Designing a minibinder against antitermination protein Q

A glycine lay in the middle of the site, on a helix of bacteriophage antitermination protein Q from Salmonella enterica, with nonpolar side chains around it and charged ones farther out. All structures and outcomes here were predicted computationally, and none was tested by experiment.

The target sequence was: HTYMNHMLICEYLWLQMHDRLRASRKRITDDMTGNLIALAGIMTWNAGQLMSGKENAEIFAPSYAAQEIGVSDKAWWKSYKKHWKFMYDKCAELDLNALEKLMKKI

The 75-residue starting binder was: SPTYEELQEELRELMYVLFLVIMLIFEAIIAIKNSDDDDDKDKLKKELKKYRKQLKALKKDIKKVFKQIRKIEKQ

Backbone model:
């Protein structure tokens, strides 16, 4: 079962996001914490689908992610879009590292 | 009053449950999209509504735990 790996990825994304926010010295609002952790969960789902190698893997677009976590369109464009991109880039980094390890074993 | 370590573990557990609820939401959305049976779609839509309520509740719980963690970190 892959749920443990997804939990580790989701925790990793949250920790990376939390460190990024601390480095920016911007105050994290209470509502942002829940929303960002939920966003990390959605990104983890997308990463799992993309790593599956399925031709018809279903992923969720950024606009749907915004709707699902319940932030306004304005908040999405001003703030959460940047956080989504940061998490996407972190998943791409993980995927490249995993592919590199697989190629060494082959 | 919970310790810092206990709060960190509770946050991790809430994150795990939140991810499972997100998986259930997306699996339900995909199943609704692929269903040809209106009765099946109605059942799935009721489940989806339940999972979305659970997501909202989890976000509130995560907010509360994180507030307690930040309070300890500021001391």
């Amino acid at each position: 079962h892959t749920y443990m790996n997804h939990m580790l990825i989701c925790e990793y994304l949250w920790l990376q996001m939390h460190d990024r926010l601390r480095a920016s010295r911007k105050r994290i609002t209470d509502d942002m914490t829940g929303n960002l952790i939920a966003l990390a969960g959605i990104m983890t789902w997308n990463a799992g689908q993309l790593m599956s190698g399925k031709e018809n893997a279903e992923i969720f677009a950024p606009s749907y992610a915004a709707q699902e976590i319940g932030v306004s369109d304005k908040a999405w464009w001003k703030s959460y879009k940047k956080h989504w991109k940061f998490m996407y880039d972190k998943c791409a980094e993980l995927d490249l590292n995993a592919l590199e390890k697989l190629m060494k074993k082959i | 009053s919970p310790t810092y370590e206990e709060l960190q573990e509770e946050l991790r557990e809430l994150m795990y449950v939140l991810f499972l609820v997100i998986m259930l939401i997306f699996e339900a959305i995909i199943a609704i999209k692929n269903s040809d049976d209106d009765d099946d779609k109605d059942k799935l839509k009721k489940e989806l509504k339940k999972y979305r309520k659970q997501l909202k509740a989890l976000k509130k719980d995560i907010k509360k735990v994180f507030k307690q963690i930040r309070k300890i970190e500021k001391q």

The binder's first helix laid a hydrophobic face across target I37, A38, G41, I42 and W45, while its second ran past target D30, T33 and N35. Each step made one or two substitutions in the template, meaning the best design so far.

Owing to R70W, in the second helix, the predicted complex neither gained nor lost much strength. The arginine had formed a salt bridge with target D30 and a hydrogen bond to the I28 backbone, whereas tryptophan lay against target L21, R22 and I28. Packing apparently compensated for the polar contacts, and the template was unchanged.

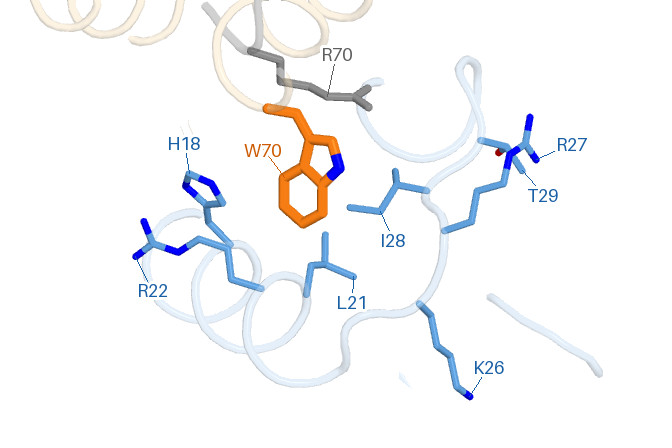
R70W is shown with the old side chain gray, the new one orange, and target residues including L21, R22 and I28 blue. Each close-up shows one of several predicted models, with close polar atoms joined by dashes; the description keeps to bonds found in a majority of the models.

With I62V and F66S, both in the second helix, the binder was predicted to bind more strongly. Position 62 shifted from target I37 to T33 and G34. The phenylalanine had rested on target W14, H18 and T33; serine kept T33 and hydrogen-bonded to target D30. Neither substitution could be credited alone, and both entered the template.

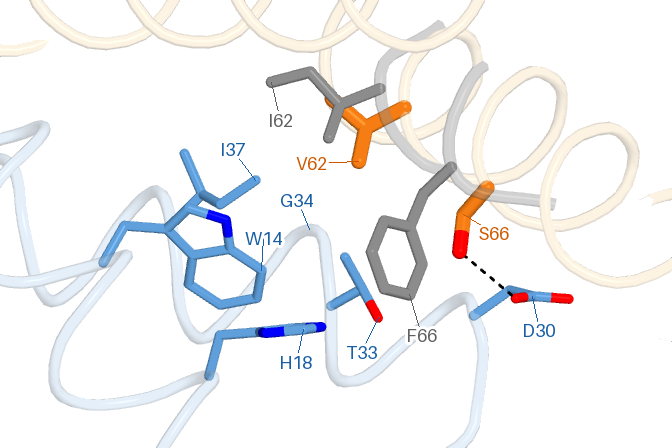
I62V and F66S are shown with target W14, H18, D30, T33, G34 and I37.

The prediction placed M15I, in the first helix, below the template. Methionine had reached target C10, E11, W14 and I37, but isoleucine kept only W14 and I37, probably because the branched side chain lacked the reach.

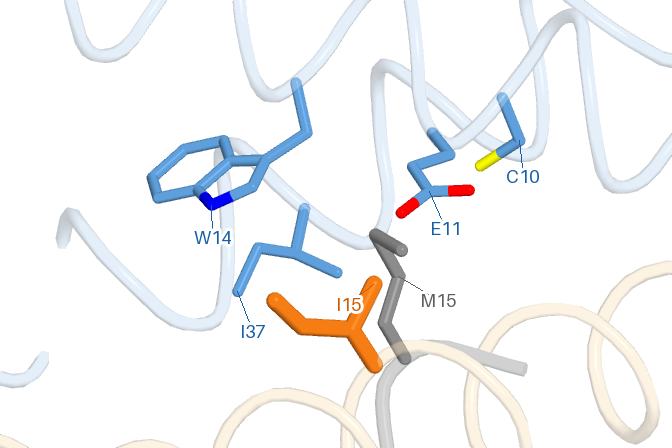
M15I is shown with target C10, E11, W14 and I37.

I25V, farther along that helix, gave a binder expected to bind more weakly. Isoleucine had leaned on target E68, and valine, a carbon shorter, only grazed it, suggesting that even this peripheral packing mattered.

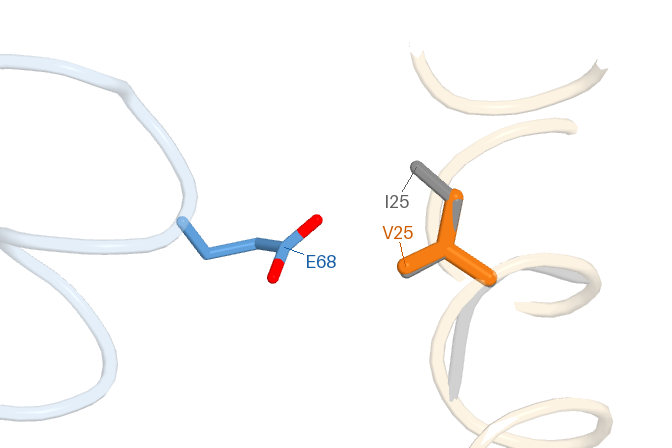
I25V is shown beside target E68.

Owing to L11N and I22T, the modelled complex weakened greatly. In the first helix, L11 had just brushed target I37, while I22 had covered target A38, G41 and I42. The variant could not be placed reliably. A polar group on that central patch was the likelier cause, though the substitutions were not separated.

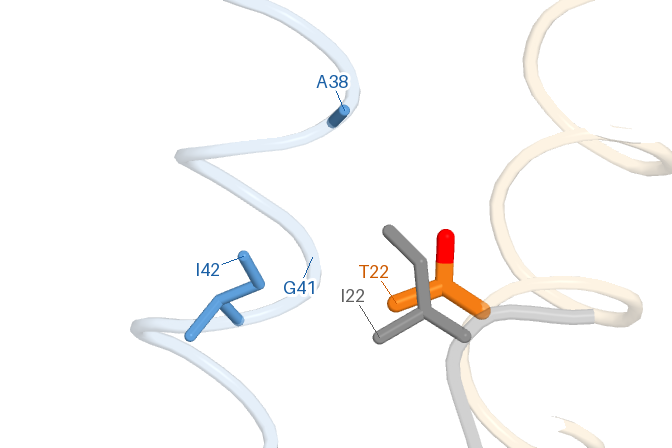
I22T is shown with target A38, G41 and I42.

Given I22K alone, the binder was predicted to bind far less strongly, again with no dependable position on the target. Lysine would presumably have buried a charge over target A38, G41 and I42, where isoleucine had supplied a matching nonpolar surface.

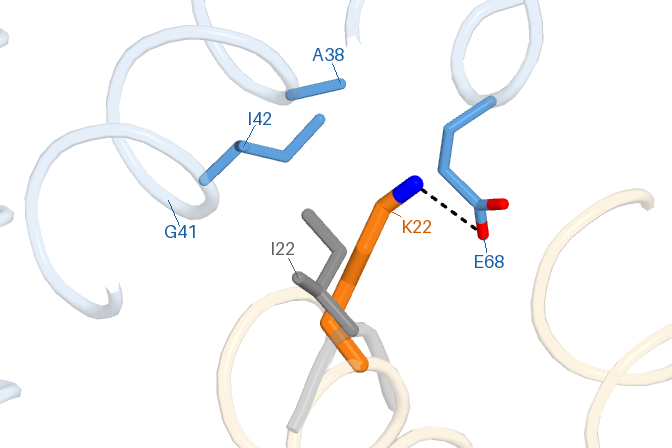
I22K is shown with target A38, G41, I42 and E68.

Modelling put S66D above the template. Serine had hydrogen-bonded to target D30, whereas aspartate bonded to target T33 and stayed packed against it, and binder K67 now rested on D30. The short carboxylate may have been a better partner for the threonine. D66 was carried forward.

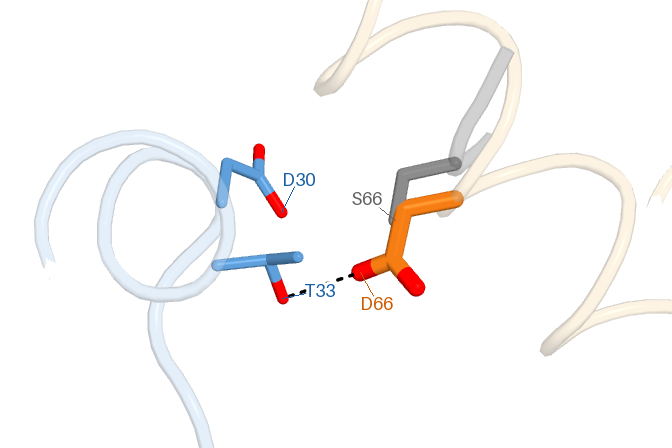
S66D is shown with target D30 and T33.

D66F, which restored the starting residue, gave far weaker predicted binding. The ring regained target W14 and H18 but gave up the hydrogen bond to T33. Touching more of the target seemed to matter less here than a short polar contact.

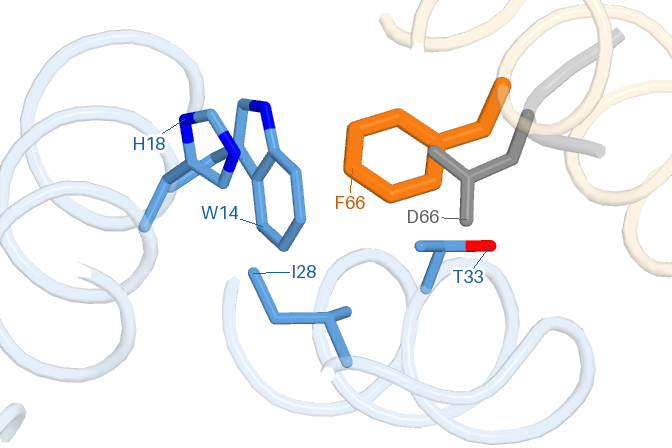
D66F is shown with target W14, H18, I28 and T33.

Owing to D66K, the computed complex weakened sharply. Lysine lost the hydrogen bond to target T33 and scarcely met D30, despite the opposite charge, and contacts from the first helix to target M7 and E11 also lapsed. Polarity alone was apparently insufficient.

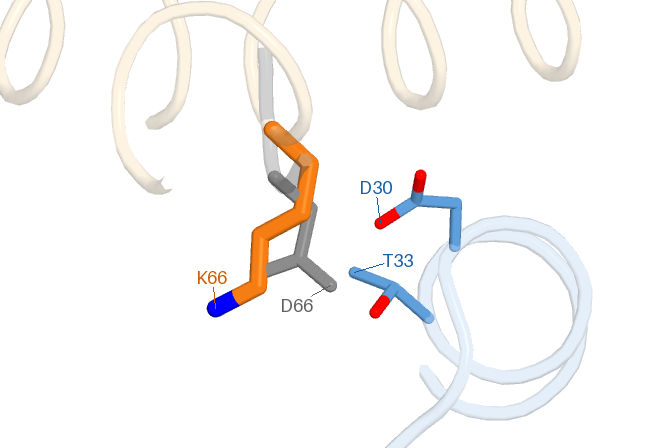
D66K is shown with target D30 and T33.

With Y16S and K33Y in the first helix, the binder was expected to bind less strongly. Serine kept contact with target M7 but exchanged the tyrosine's hydrogen bond to E11 for bonds to target Y3. At position 33, the salt bridge to target E58 vanished with nothing lasting in its place. Either change could have been responsible.

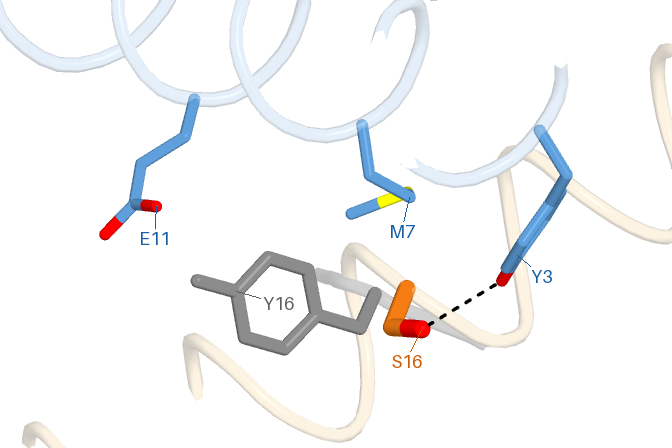
Y16S is shown with target Y3, M7 and E11.

The prediction ranked K59R far below the template. From the second helix, lysine had lain over target G34 and hydrogen-bonded to N35 and the I69 backbone. Arginine kept the charge but yielded no trustworthy arrangement, perhaps because its broad guanidinium could not fit where the compact amine had.

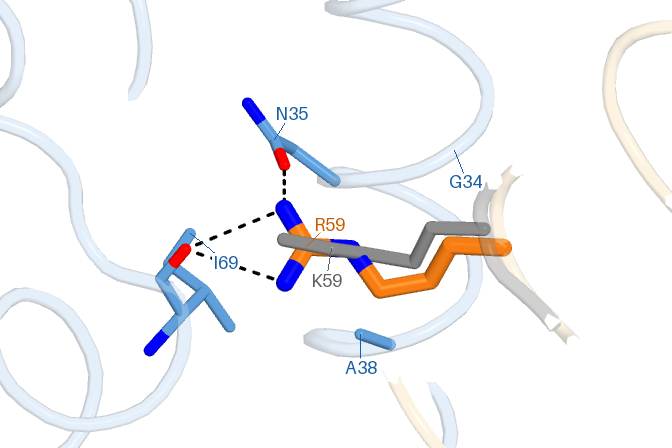
K59R is shown with target G34, N35, A38 and I69.

L20I with D66F produced a binder predicted to bind far more weakly. Position 20, in the first helix, lost target Y3 but kept M7, and phenylalanine again traded the hydrogen bond to target T33 for packing on W14 and H18. D66F alone had done comparable harm, so the effect of L20I remained unclear.

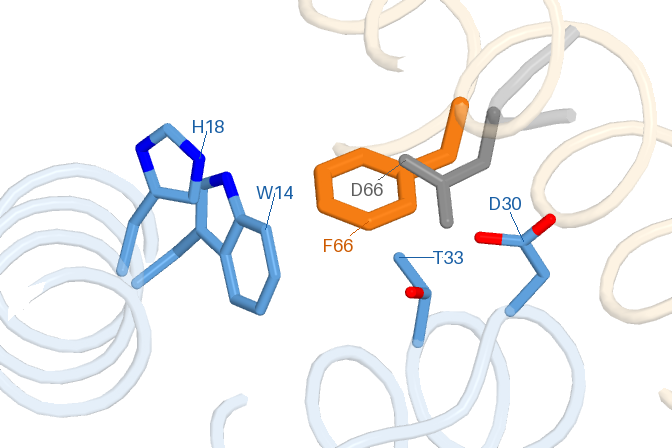
D66F is shown with target W14, H18, D30 and T33.

After Y16N, the modelled complex stayed about as strong as before. Asparagine lost the hydrogen bond to target E11 and hardly reached M7, so the tyrosine's contacts looked dispensable. That cast suspicion on K33Y in the earlier pair, although serine and asparagine need not behave alike. The template kept Y16.

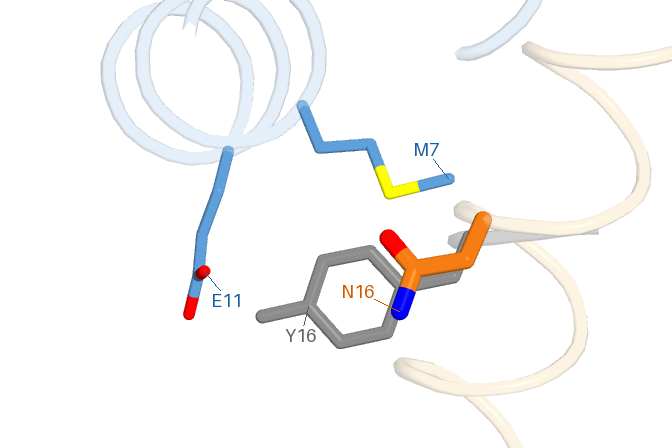
Y16N is shown with target M7 and E11.

Carrying I25G and K67N, the binder was predicted to bind far less strongly. Glycine removed an already faint contact with target E68, asparagine gave up the salt bridge to target D30, and binder I22 lost target I42. Either a less stable first helix or the missing charge pair could have contributed.

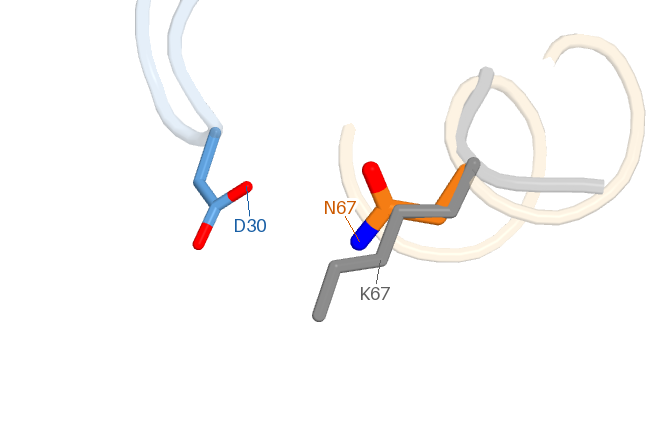
K67N is shown beside target D30.

Modelling placed K33H with K59T far below the template. The lysines had tied the binder to target E58 and to target N35 and I69, respectively, and without them its placement was uncertain. Threonine was probably too short to replace K59, but its share was not isolated.

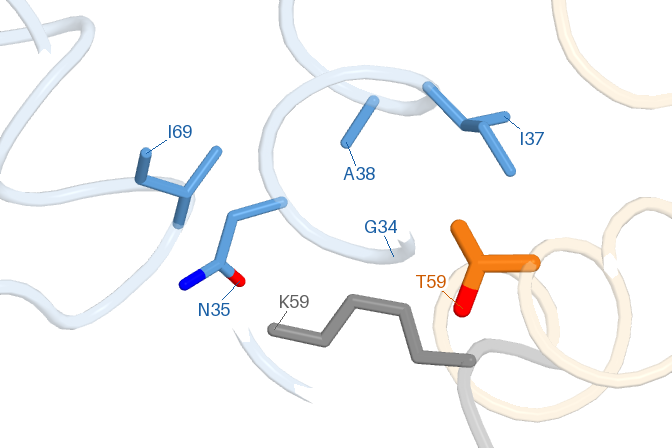
K59T is shown with target G34, N35, I37, A38 and I69.

E27N with E73K, one in each helix, gave much weaker computed binding. Binder E27 had hydrogen-bonded to target Y3 and rested on W45, whereas asparagine only skimmed W45. At position 73, a salt bridge with target R22 became an encounter between positive charges. Both were plausible costs.

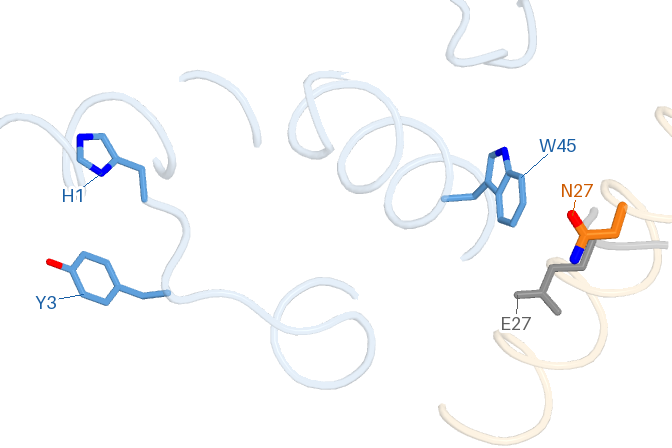
E27N is shown with target H1, Y3 and W45.

Owing to F19R, in the first helix, the predicted complex weakened. Phenylalanine had spanned target M7, C10, I37 and G41, while arginine held only M7 and C10. Its charged tip probably suited that nonpolar surface poorly.

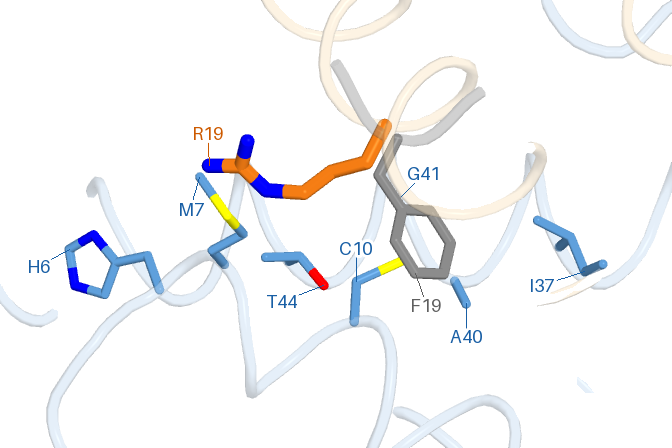
F19R is shown with target residues including M7, C10, I37 and G41.

With R12Y, earlier in that helix, the binder was expected to bind about as strongly. The salt bridge to target E11 became a hydrogen bond and packing against the same residue, seemingly an even exchange. The template kept R12.

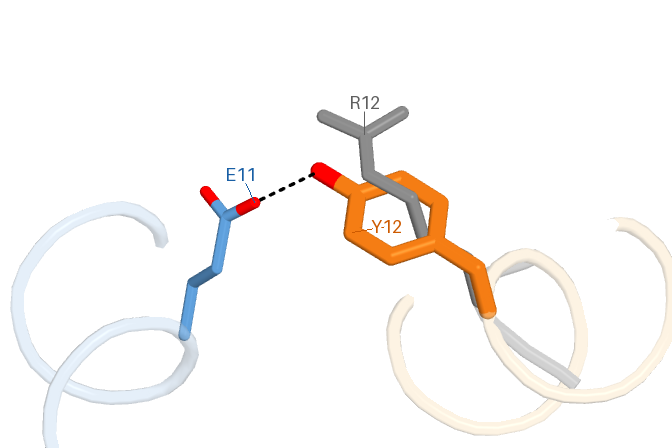
R12Y is shown beside target E11.

The prediction put F26L, in the first helix, far above the template. Leucine kept the phenylalanine's contacts with target I42, W45 and F60 and added Y64, while binder M23 gained target T44. The smaller, more flexible side chain may have settled better among the target's rings. L26 was adopted.

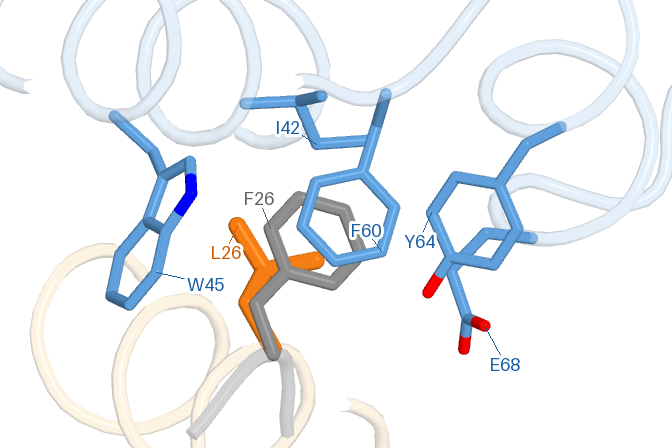
F26L is shown with target I42, W45, F60, Y64 and E68.

The best design therefore differed from the start by F26L, I62V and F66D. It was predicted to bind far better than the starting binder, with a confidently modelled interface.

Its sequence was: SPTYEELQEELRELMYVLFLVIMLILEAIIAIKNSDDDDDKDKLKKELKKYRKQLKALKKDVKKVDKQIRKIEKQ

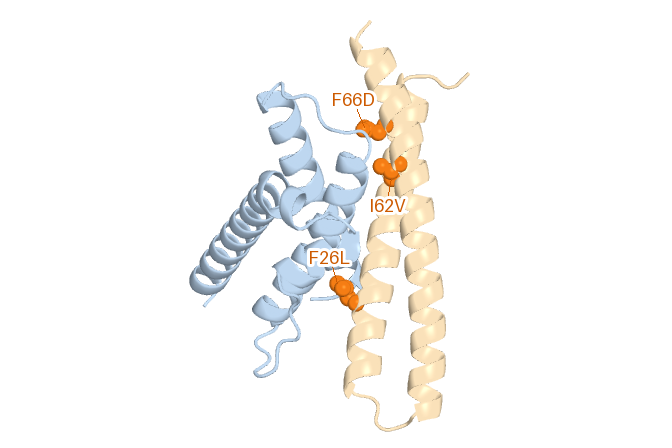
The whole final complex is shown with the target pale blue, the binder pale orange, and side chains that differ from the start as orange spheres.

The predictions favored a continuous hydrophobic face on the binder's first helix: a long methionine at 15 against target W14 and I37, phenylalanine at 19 and isoleucine at 22 over target G41, and leucine rather than phenylalanine at 26 among target W45, F60 and Y64. They disfavored positive charge at 19 or 22 and shorter side chains at 15 or 25, while positions 12, 16 and 70 each tolerated a quite different residue.

On the second helix, they favored lysine at 59 for target N35 and the I69 backbone, where even arginine was no substitute, and a short polar residue at 66, preferably aspartate facing target T33, with phenylalanine and lysine to be avoided. They also supported keeping the salt bridges from binder K33, K67 and E73 to target E58, D30 and R22, respectively, although that evidence came only from paired substitutions.